Designing a helical minibinder against myelin P2 protein

The target is the myelin P2 protein of the pill bug Armadillidium nasatum, a member of the fatty-acid-binding protein family. The site comprises a helical segment, nearby loops and the edges of several strands.

Target sequence: MSKILGSYVLETSHNFDEFMKALGVGLVTRKLANATSPTIIFTEKDGVYNMKTVSTVKSYDISFKIGVEFDELASDGRKCKTTFTKDGDNKLIQVQKAENGKDAKYVREFTDTHLNLSCECDGVECKRTYKRKD

Starting binder, 94 residues: DELERELEAMDDIEKVLEVLEYLIQQVQIEIQALSVETEEEEEERRRRRDRRAIRRIIRGARRFARRAARRESGPARRKLRRFARILQRFLHQL

A model of the two together, with the target as the first chain:
Amino acid sequence: MSKILGSYVLETSHNFDEFMKALGVGLVTRKLANATSPTIIFTEKDGVYNMKTVSTVKSYDISFKIGVEFDELASDGRKCKTTFTKDGDNKLIQVQKAENGKDAKYVREFTDTHLNLSCECDGVECKRTYKRKD
Amino acid sequence: DELERELEAMDDIEKVLEVLEYLIQQVQIEIQALSVETEEEEEERRRRRDRRAIRRIIRGARRFARRAARRESGPARRKLRRFARILQRFLHQL
């Protein structure tokens, strides 16, 4: 059974400001993003996954099928051709090929207790951990 | 404080005023959202942590606005003083 589904609350964050700078995110948005602790919610129905990121004022969600490229309007405003793939039972890889900006790669490892996120853009790596709520 | 350093590095007072005004708008939204109470202990701890971080941002912006106002005159000084008062009010709301 996949460990992906569920809700995850941000616990730790490392180098997120530098990653956002690499993506071109402005000063105010970076400071506020660093100050808030989002919740990420994964659901699935009939092979379609939904990833919802919720903060106090905004939500952002996307739906996708594993291995199928789709058009993503990223939360930072980049328009991307995006593909999610699985590596093993508990790892989800998201590759963004930006049409008007920088490419990025996100690796999500799911355990019984945590989601461990690695973000990469232009050689800049960020690591964030989320605690499983359910 | 990195926020203060980045603001001080801006050469254009009109850009500084735009950034501060945008920050005030976004902080107001965050304060409103953080005023909602929850009964879940872990979620409330998270909200308390977020409130502390937002307070730090507000204080840094206020310190900068007051310092910048001493260096400016006319409309820019008046706006910076107003921004500082708004930021002080936000600290009371949190």
């Amino acid at each position: 059974m996949s460990k992906i589904l569920g809700s995850y609350v941000l616990e730790t964050s490392h180098n997120f400001d530098e990653f956002m700078k690499a993506l071109g995110v402005g000063l105010v948005t970076r400071k506020l993003a660093n100050a808030t602790s989002p919740t990420i919610i994964f659901t699935e129905k009939d092979g379609v996954y939904n990833m919802k990121t919720v903060s106090t004022v905004k939500s952002y969600d996307i739906s996708f099928k594993i291995g199928v490229e789709f058009d993503e309007l990223a939360s930072d405003g980049r328009k991307c051709k995006t593909t999610f793939t699985k590596d093993g039972d508990n790892k989800l890889i998201q590759v963004q090929k930006a049409e008007n900006g920088k490419d990025a790669k996100y690796v999500r490892e799911f355990t019984d207790t945590h989601l461990n996120l690695s973000c990469e853009c232009d050689g800049v790596e960020c690591k964030r951990t989320y605690k499983r709520k359910d | 404080d990195e926020l203060e350093r980045e603001l001080e590095a801006m050469d254009d007072i009109e850009k500084v005023l735009e950034v501060l005004e945008y920050l005030i708008q976004q902080v107001q939204i965050e304060i409103q959202a953080l005023s909602v109470e929850t009964e879940e202990e872990e979620e409330e701890r998270r909200r308390r942590r977020d409130r502390r971080a937002i307070r730090r941002i507000i204080r840094g912006a206020r310190r900068f606005a007051r310092r910048a106002a001493r260096r400016e005159s006319g409309p820019a000084r008046r706006k910076l003083r107003r921004f500082a008062r708004i930021l002080q009010r936000f600290l009371h709301q949190l």

All structures and binding effects here come from computation, not measurement. Each round makes one or more replacements in the binder and is judged against the best design so far.

Round 1 makes the replacement E30M in the binder's second helix, where Glu30 hydrogen-bonds to target Thr56 and packs against Val57. With E30M, the complex is predicted to form more readily. Met30 gives up the hydrogen bond but lies against target Leu32, Thr56 and Val57, while binder Arg46 and Asp50 gain hydrogen bonds to Thr56 and binder Ile29 loses touch with Val57. A flexible, nonpolar side chain probably suits this largely hydrophobic patch better than a carboxylate, which is costly to strip of water. Met30 is carried forward.

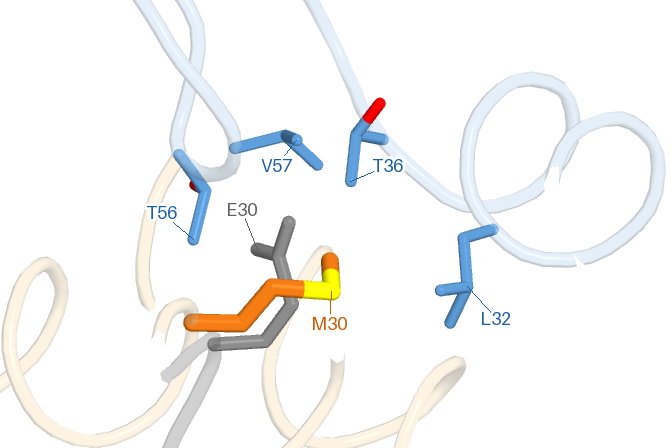
E30M beside target Leu32, Thr36, Thr56 and Val57, with the old side chain gray, the new one orange and target residues blue. Here and below, any dashes link polar atoms that lie close in one sampled model; a bond that most other predictions lack is treated as absent in the text.

Round 2 combines E2R, E6L, Y22D and V27F. In the first helix, Glu2 forms a salt bridge with target Lys31, and Glu6 pairs with Arg30 and Lys31 while packing on Leu27. In the second, Tyr22 rests on target Val28 and Val27 has no steady partner. The variant's predicted affinity sinks far below that of the best design so far. Arg2 now brings positive charge near target Lys31, and Leu6 only grazes Leu27 and Lys31. Asp22 still meets Val28, and Phe27 finds no lasting contact. The lost salt bridges are a likely cause, though no single replacement can be blamed. All four are discarded.

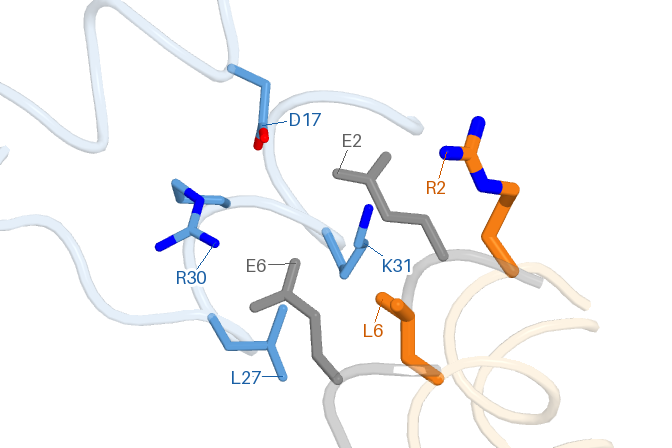
E6L and E2R beside target Asp17, Leu27, Arg30 and Lys31.

Round 3 tries A33L in the second helix, where Ala33 currently makes no steady contact with the target. Set against the best design so far, the variant is expected to bind about equally well. Leu33 merely brushes target Thr56 and Val57, probably burying too little surface to matter. Ala33 stays.

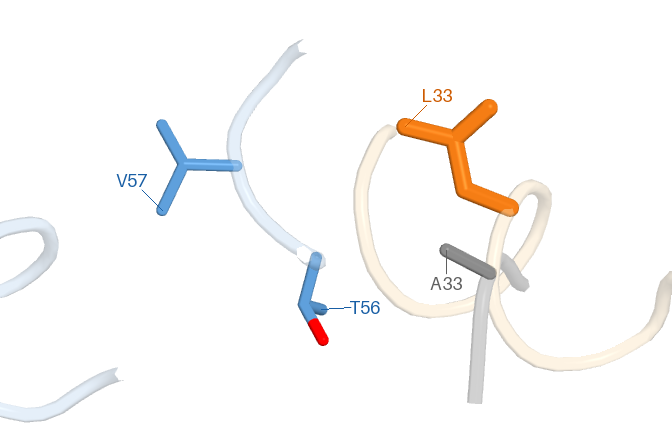
A33L beside target Thr56 and Val57.

Round 4 replaces the same alanine with a small polar residue, A33S. Carrying it, the modelled complex appears as stable as the best design so far. Ser33 makes no steady contact either, so its hydroxyl seems to have nothing to offer the target. Ala33 again stays.

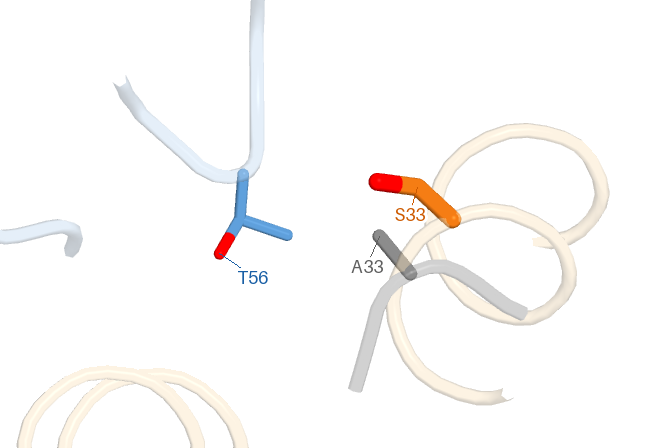
A33S near target Thr56.

Round 5 combines L3F, V19L, L23E and R49K. Binder Leu3 packs on target Leu27 and Lys31, and Leu23 on Val28 and Leu32. Val19 lightly touches target Leu27 and Val28, as Arg49 does Val9 and Ser37. With these replacements, the complex is predicted to form far less readily. The binder can no longer be placed with confidence, so new contacts cannot be read. A charge at position 23, facing hydrophobic side chains, is a plausible cause, but its effect is not isolated. None of these replacements is kept.

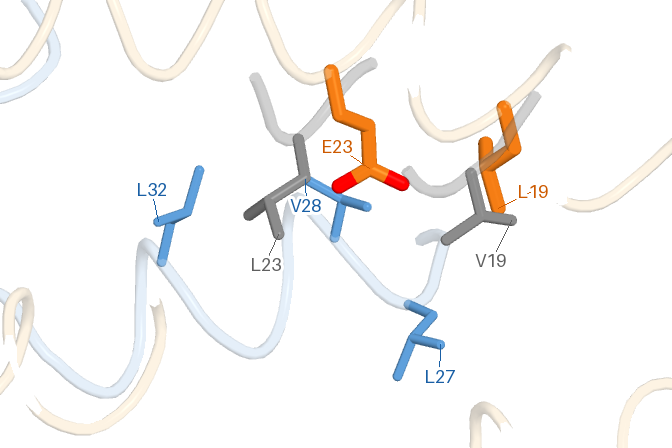
L23E and V19L, with the variant laid onto the earlier design's pose, beside target Leu27, Val28 and Leu32.

Round 6 makes E6K. Binder Glu6 bridges to target Arg30 and Lys31 and packs on Leu27, although it also lies near the like-charged Asp17. The variant's computed affinity falls far below that of the best design so far. Lys6 still packs on Leu27, but it loses the salt bridges and sits close to target Lys21 and Arg30. Attraction has probably become repulsion, and Glu6 is retained.

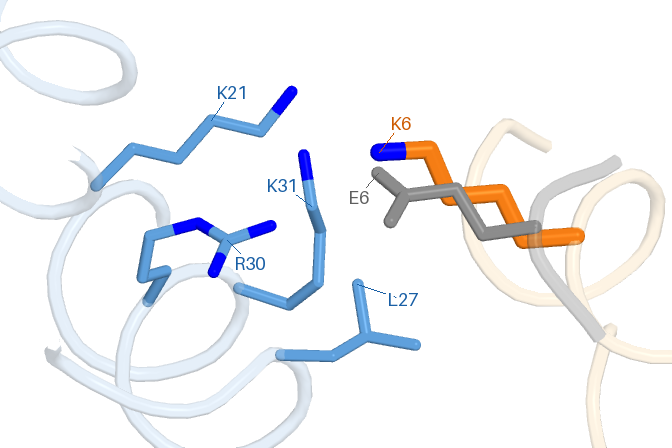
E6K beside target Lys21, Leu27, Arg30 and Lys31.

Round 7 tries Q26R in the second helix, where Gln26 makes only glancing contact with target Val28 and Leu32. The variant and the best design so far are predicted to bind alike. Arg26 packs on target Leu32, presumably through its hydrocarbon stem, while binder Glu2 loses its packing on Lys31. The new charge finds no partner, and Gln26 stays.

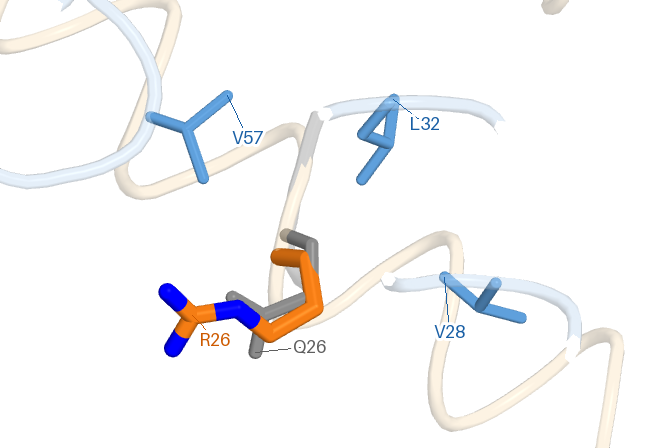
Q26R beside target Val28, Leu32 and Val57.

Round 8 reverses a charge in the third helix with R49E. Binder Arg49 just reaches target Val9 and Ser37. Carrying R49E, the complex appears about as stable in the prediction as the best design so far. Glu49 has no steady contact, which suggests that this peripheral position contributes little. Arg49 remains.

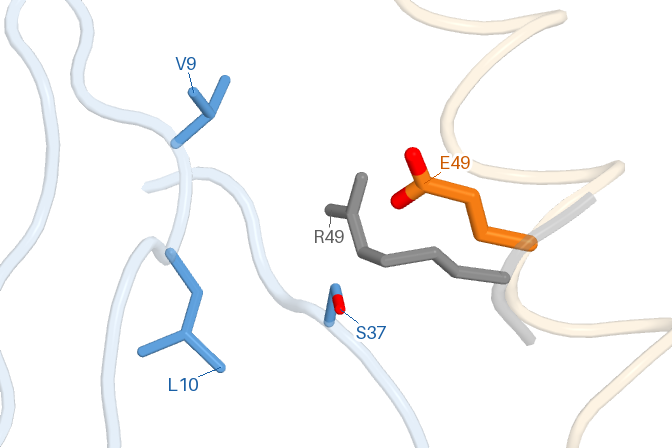
R49E near target Val9, Leu10 and Ser37.

Round 9 makes L34N in the second helix, where Leu34 packs on target Thr56. With L34N, the complex is expected to form as readily as before. Asn34 hydrogen-bonds to the backbone of Thr56, but binder Met30 loses contact with target Leu32, and Glu6 loses its bridge to Arg30. Gains and losses may roughly cancel, and Leu34 is kept.

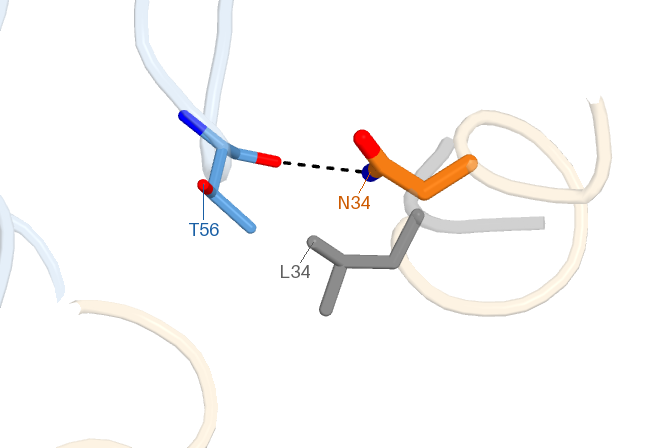
L34N beside target Thr56, with the old binder laid onto the new pose.

Round 10 tries E6W, putting a large aromatic ring in place of the glutamate that touches target Leu27 and pairs with Arg30 and Lys31. Predicted affinity drops far below that of the best design so far. Trp6 packs on Leu27 but forms no salt bridge, and binder Arg46 loses its hydrogen bond to target Thr56, as it did with Lys6. Since tryptophan is neutral, repulsion cannot be the whole explanation at this position, and the negative charge itself seems valuable. Glu6 stays.

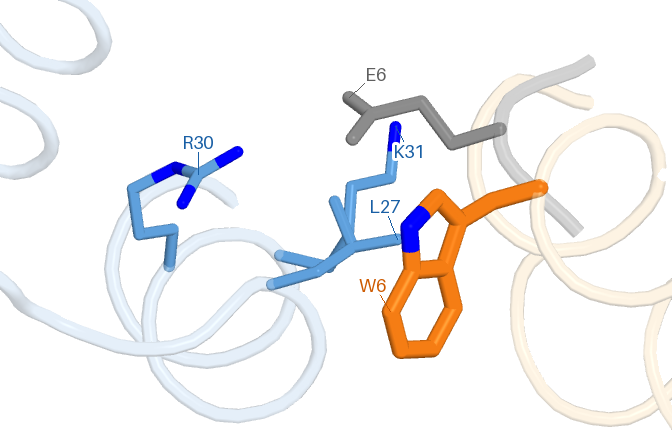
E6W beside target Leu27, Arg30 and Lys31.

Round 11 makes V19N in the second helix, where Val19 skims target Leu27 and Val28. Compared with the best design so far, the variant is predicted to bind more tightly. Asn19 packs on Val28, and no new hydrogen bond to the target appears. The closer contact may help, but it does not really explain why a polar residue does better here. Asn19 is carried forward alongside Met30.

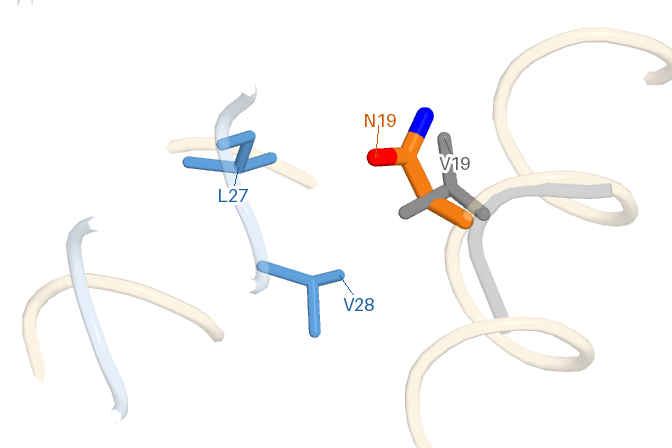
V19N beside target Leu27 and Val28.

Round 12 tries Y22F, removing the hydroxyl from the binder ring that rests on target Val28. Carrying Y22F, the modelled complex appears as stable as the best design so far. Phe22 packs on Val28 just as tyrosine does, so the hydroxyl is probably dispensable. Tyr22 stays.

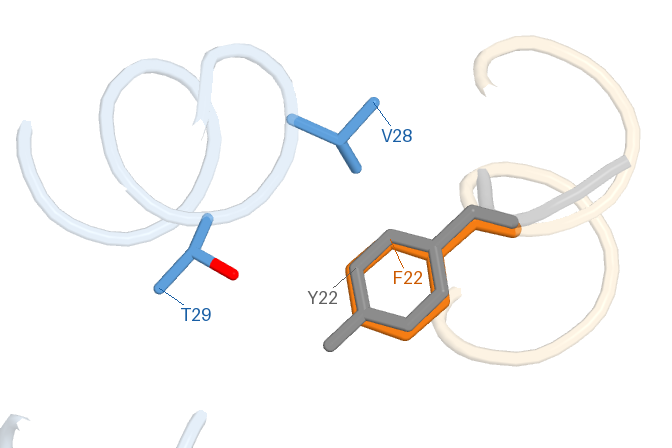
Y22F beside target Val28 and Thr29.

Round 13 makes E6V. In the current design, binder Glu6 packs on target Leu27 and Lys31 and forms salt bridges with Arg30 and Lys31. With E6V, the complex is predicted to form less readily. Val6 keeps only the contact with Leu27. Lysine, tryptophan and valine all preserve that packing and all fall short, which points to the salt bridges as glutamate's main contribution. Glu6 is retained.

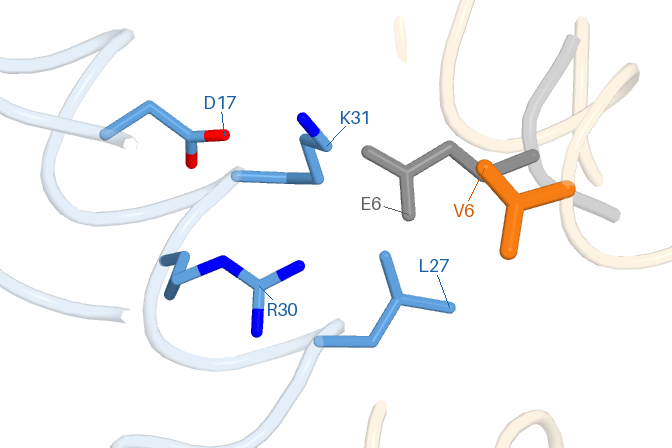
E6V beside target Asp17, Leu27, Arg30 and Lys31.

Round 14 tries Q26M, at a point when binder Gln26 packs on target Leu32. The variant's computed affinity stays level with that of the best design so far. Met26 makes the same contact, as arginine did, suggesting that various long side chains can serve here. Gln26 stays.

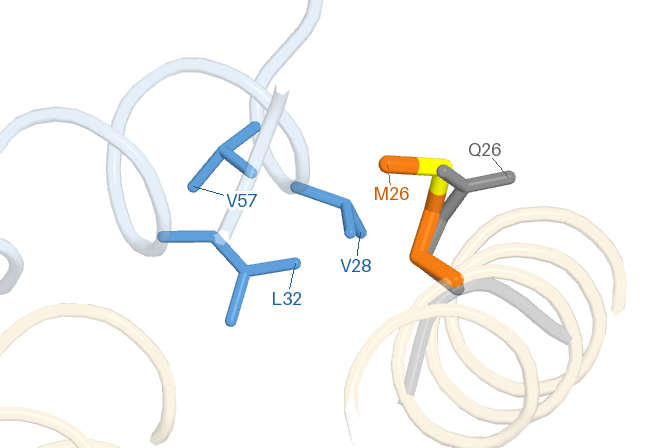
Q26M beside target Val28, Leu32 and Val57.

Round 15 combines Y22E, Q25G, Q26M and A33K, all in the second helix. Binder Tyr22 rests on target Val28 and Gln26 on Leu32, while Gln25 and Ala33 have no steady contacts. Against the best design so far, this variant is expected to bind more tightly. Glu22 still packs on Val28, Met26 reaches Thr29 as well as Leu32, and Lys33 lies against Thr56. Gly25 has no steady partner. The broader packing may account for the gain, but Q26M alone made no difference, and none of the others was tried singly. All four are carried forward as a group.

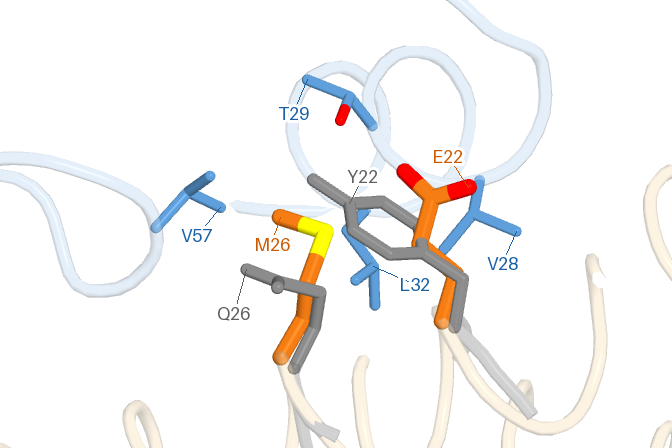
Q26M and Y22E beside target Val28, Thr29, Leu32 and Val57.

Round 16 makes I58V in the third helix, where Ile58 has no steady contact with the target. Carrying I58V, the predicted complex appears as stable as the best design so far. Val58 is likewise out of contact, and although binder Arg45 is no longer close to the like-charged target Lys133, no benefit follows. Ile58 stays.

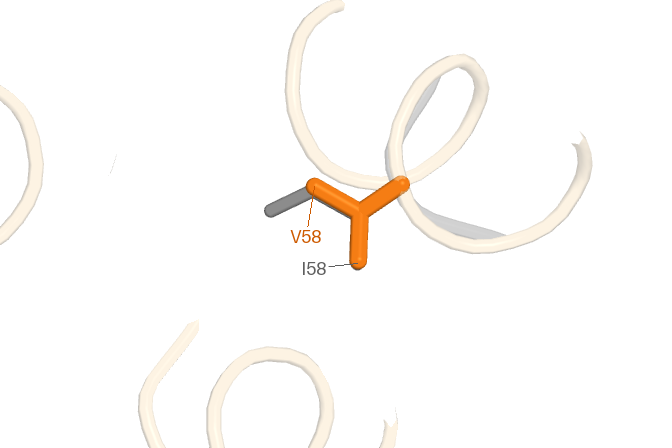
I58V, with no target residue close enough to be drawn.

The best design overall is that of round 15, carrying V19N, Y22E, Q25G, Q26M, E30M and A33K. Its interface is modelled with confidence, and it is predicted to bind far better than the starting binder.

Final binder: DELERELEAMDDIEKVLENLEELIGMVQIMIQKLSVETEEEEEERRRRRDRRAIRRIIRGARRFARRAARRESGPARRKLRRFARILQRFLHQL

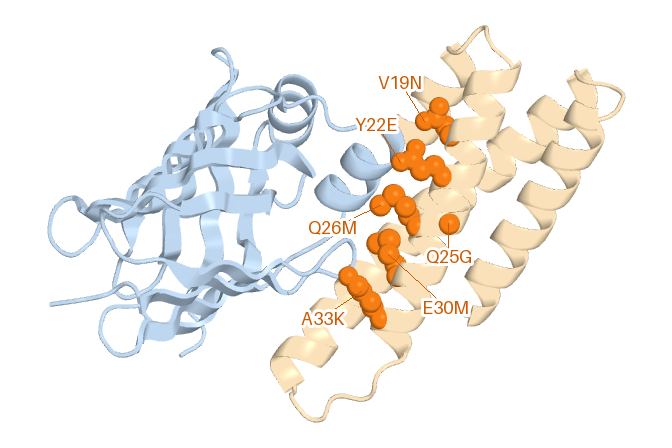
The whole final complex, with the target pale blue, the binder pale orange and side chains that differ from the start as orange spheres.

Against this target, the predictions favor acidic side chains on the first helix, facing target Arg30 and Lys31. Glutamate at binder position 6 is the clearest preference, with Glu2 also pairing with Lys31. Along the second helix they favor nonpolar packing on target Val28, Leu32 and Val57, supplied by Leu23, Met26 and especially Met30. Near Val28, asparagine is preferred to valine at binder position 19, while positions 22, 26, 33, 34 and 49 tolerate some variety. In the third helix, binder Arg46 and Asp50 hydrogen-bond to target Ser37 and Thr56, and Glu42 pairs with Lys133, although these positions were never varied. The predictions argue against a positive or hydrophobic residue at binder position 6, against glutamate at position 30 and, less certainly, against charge at position 23.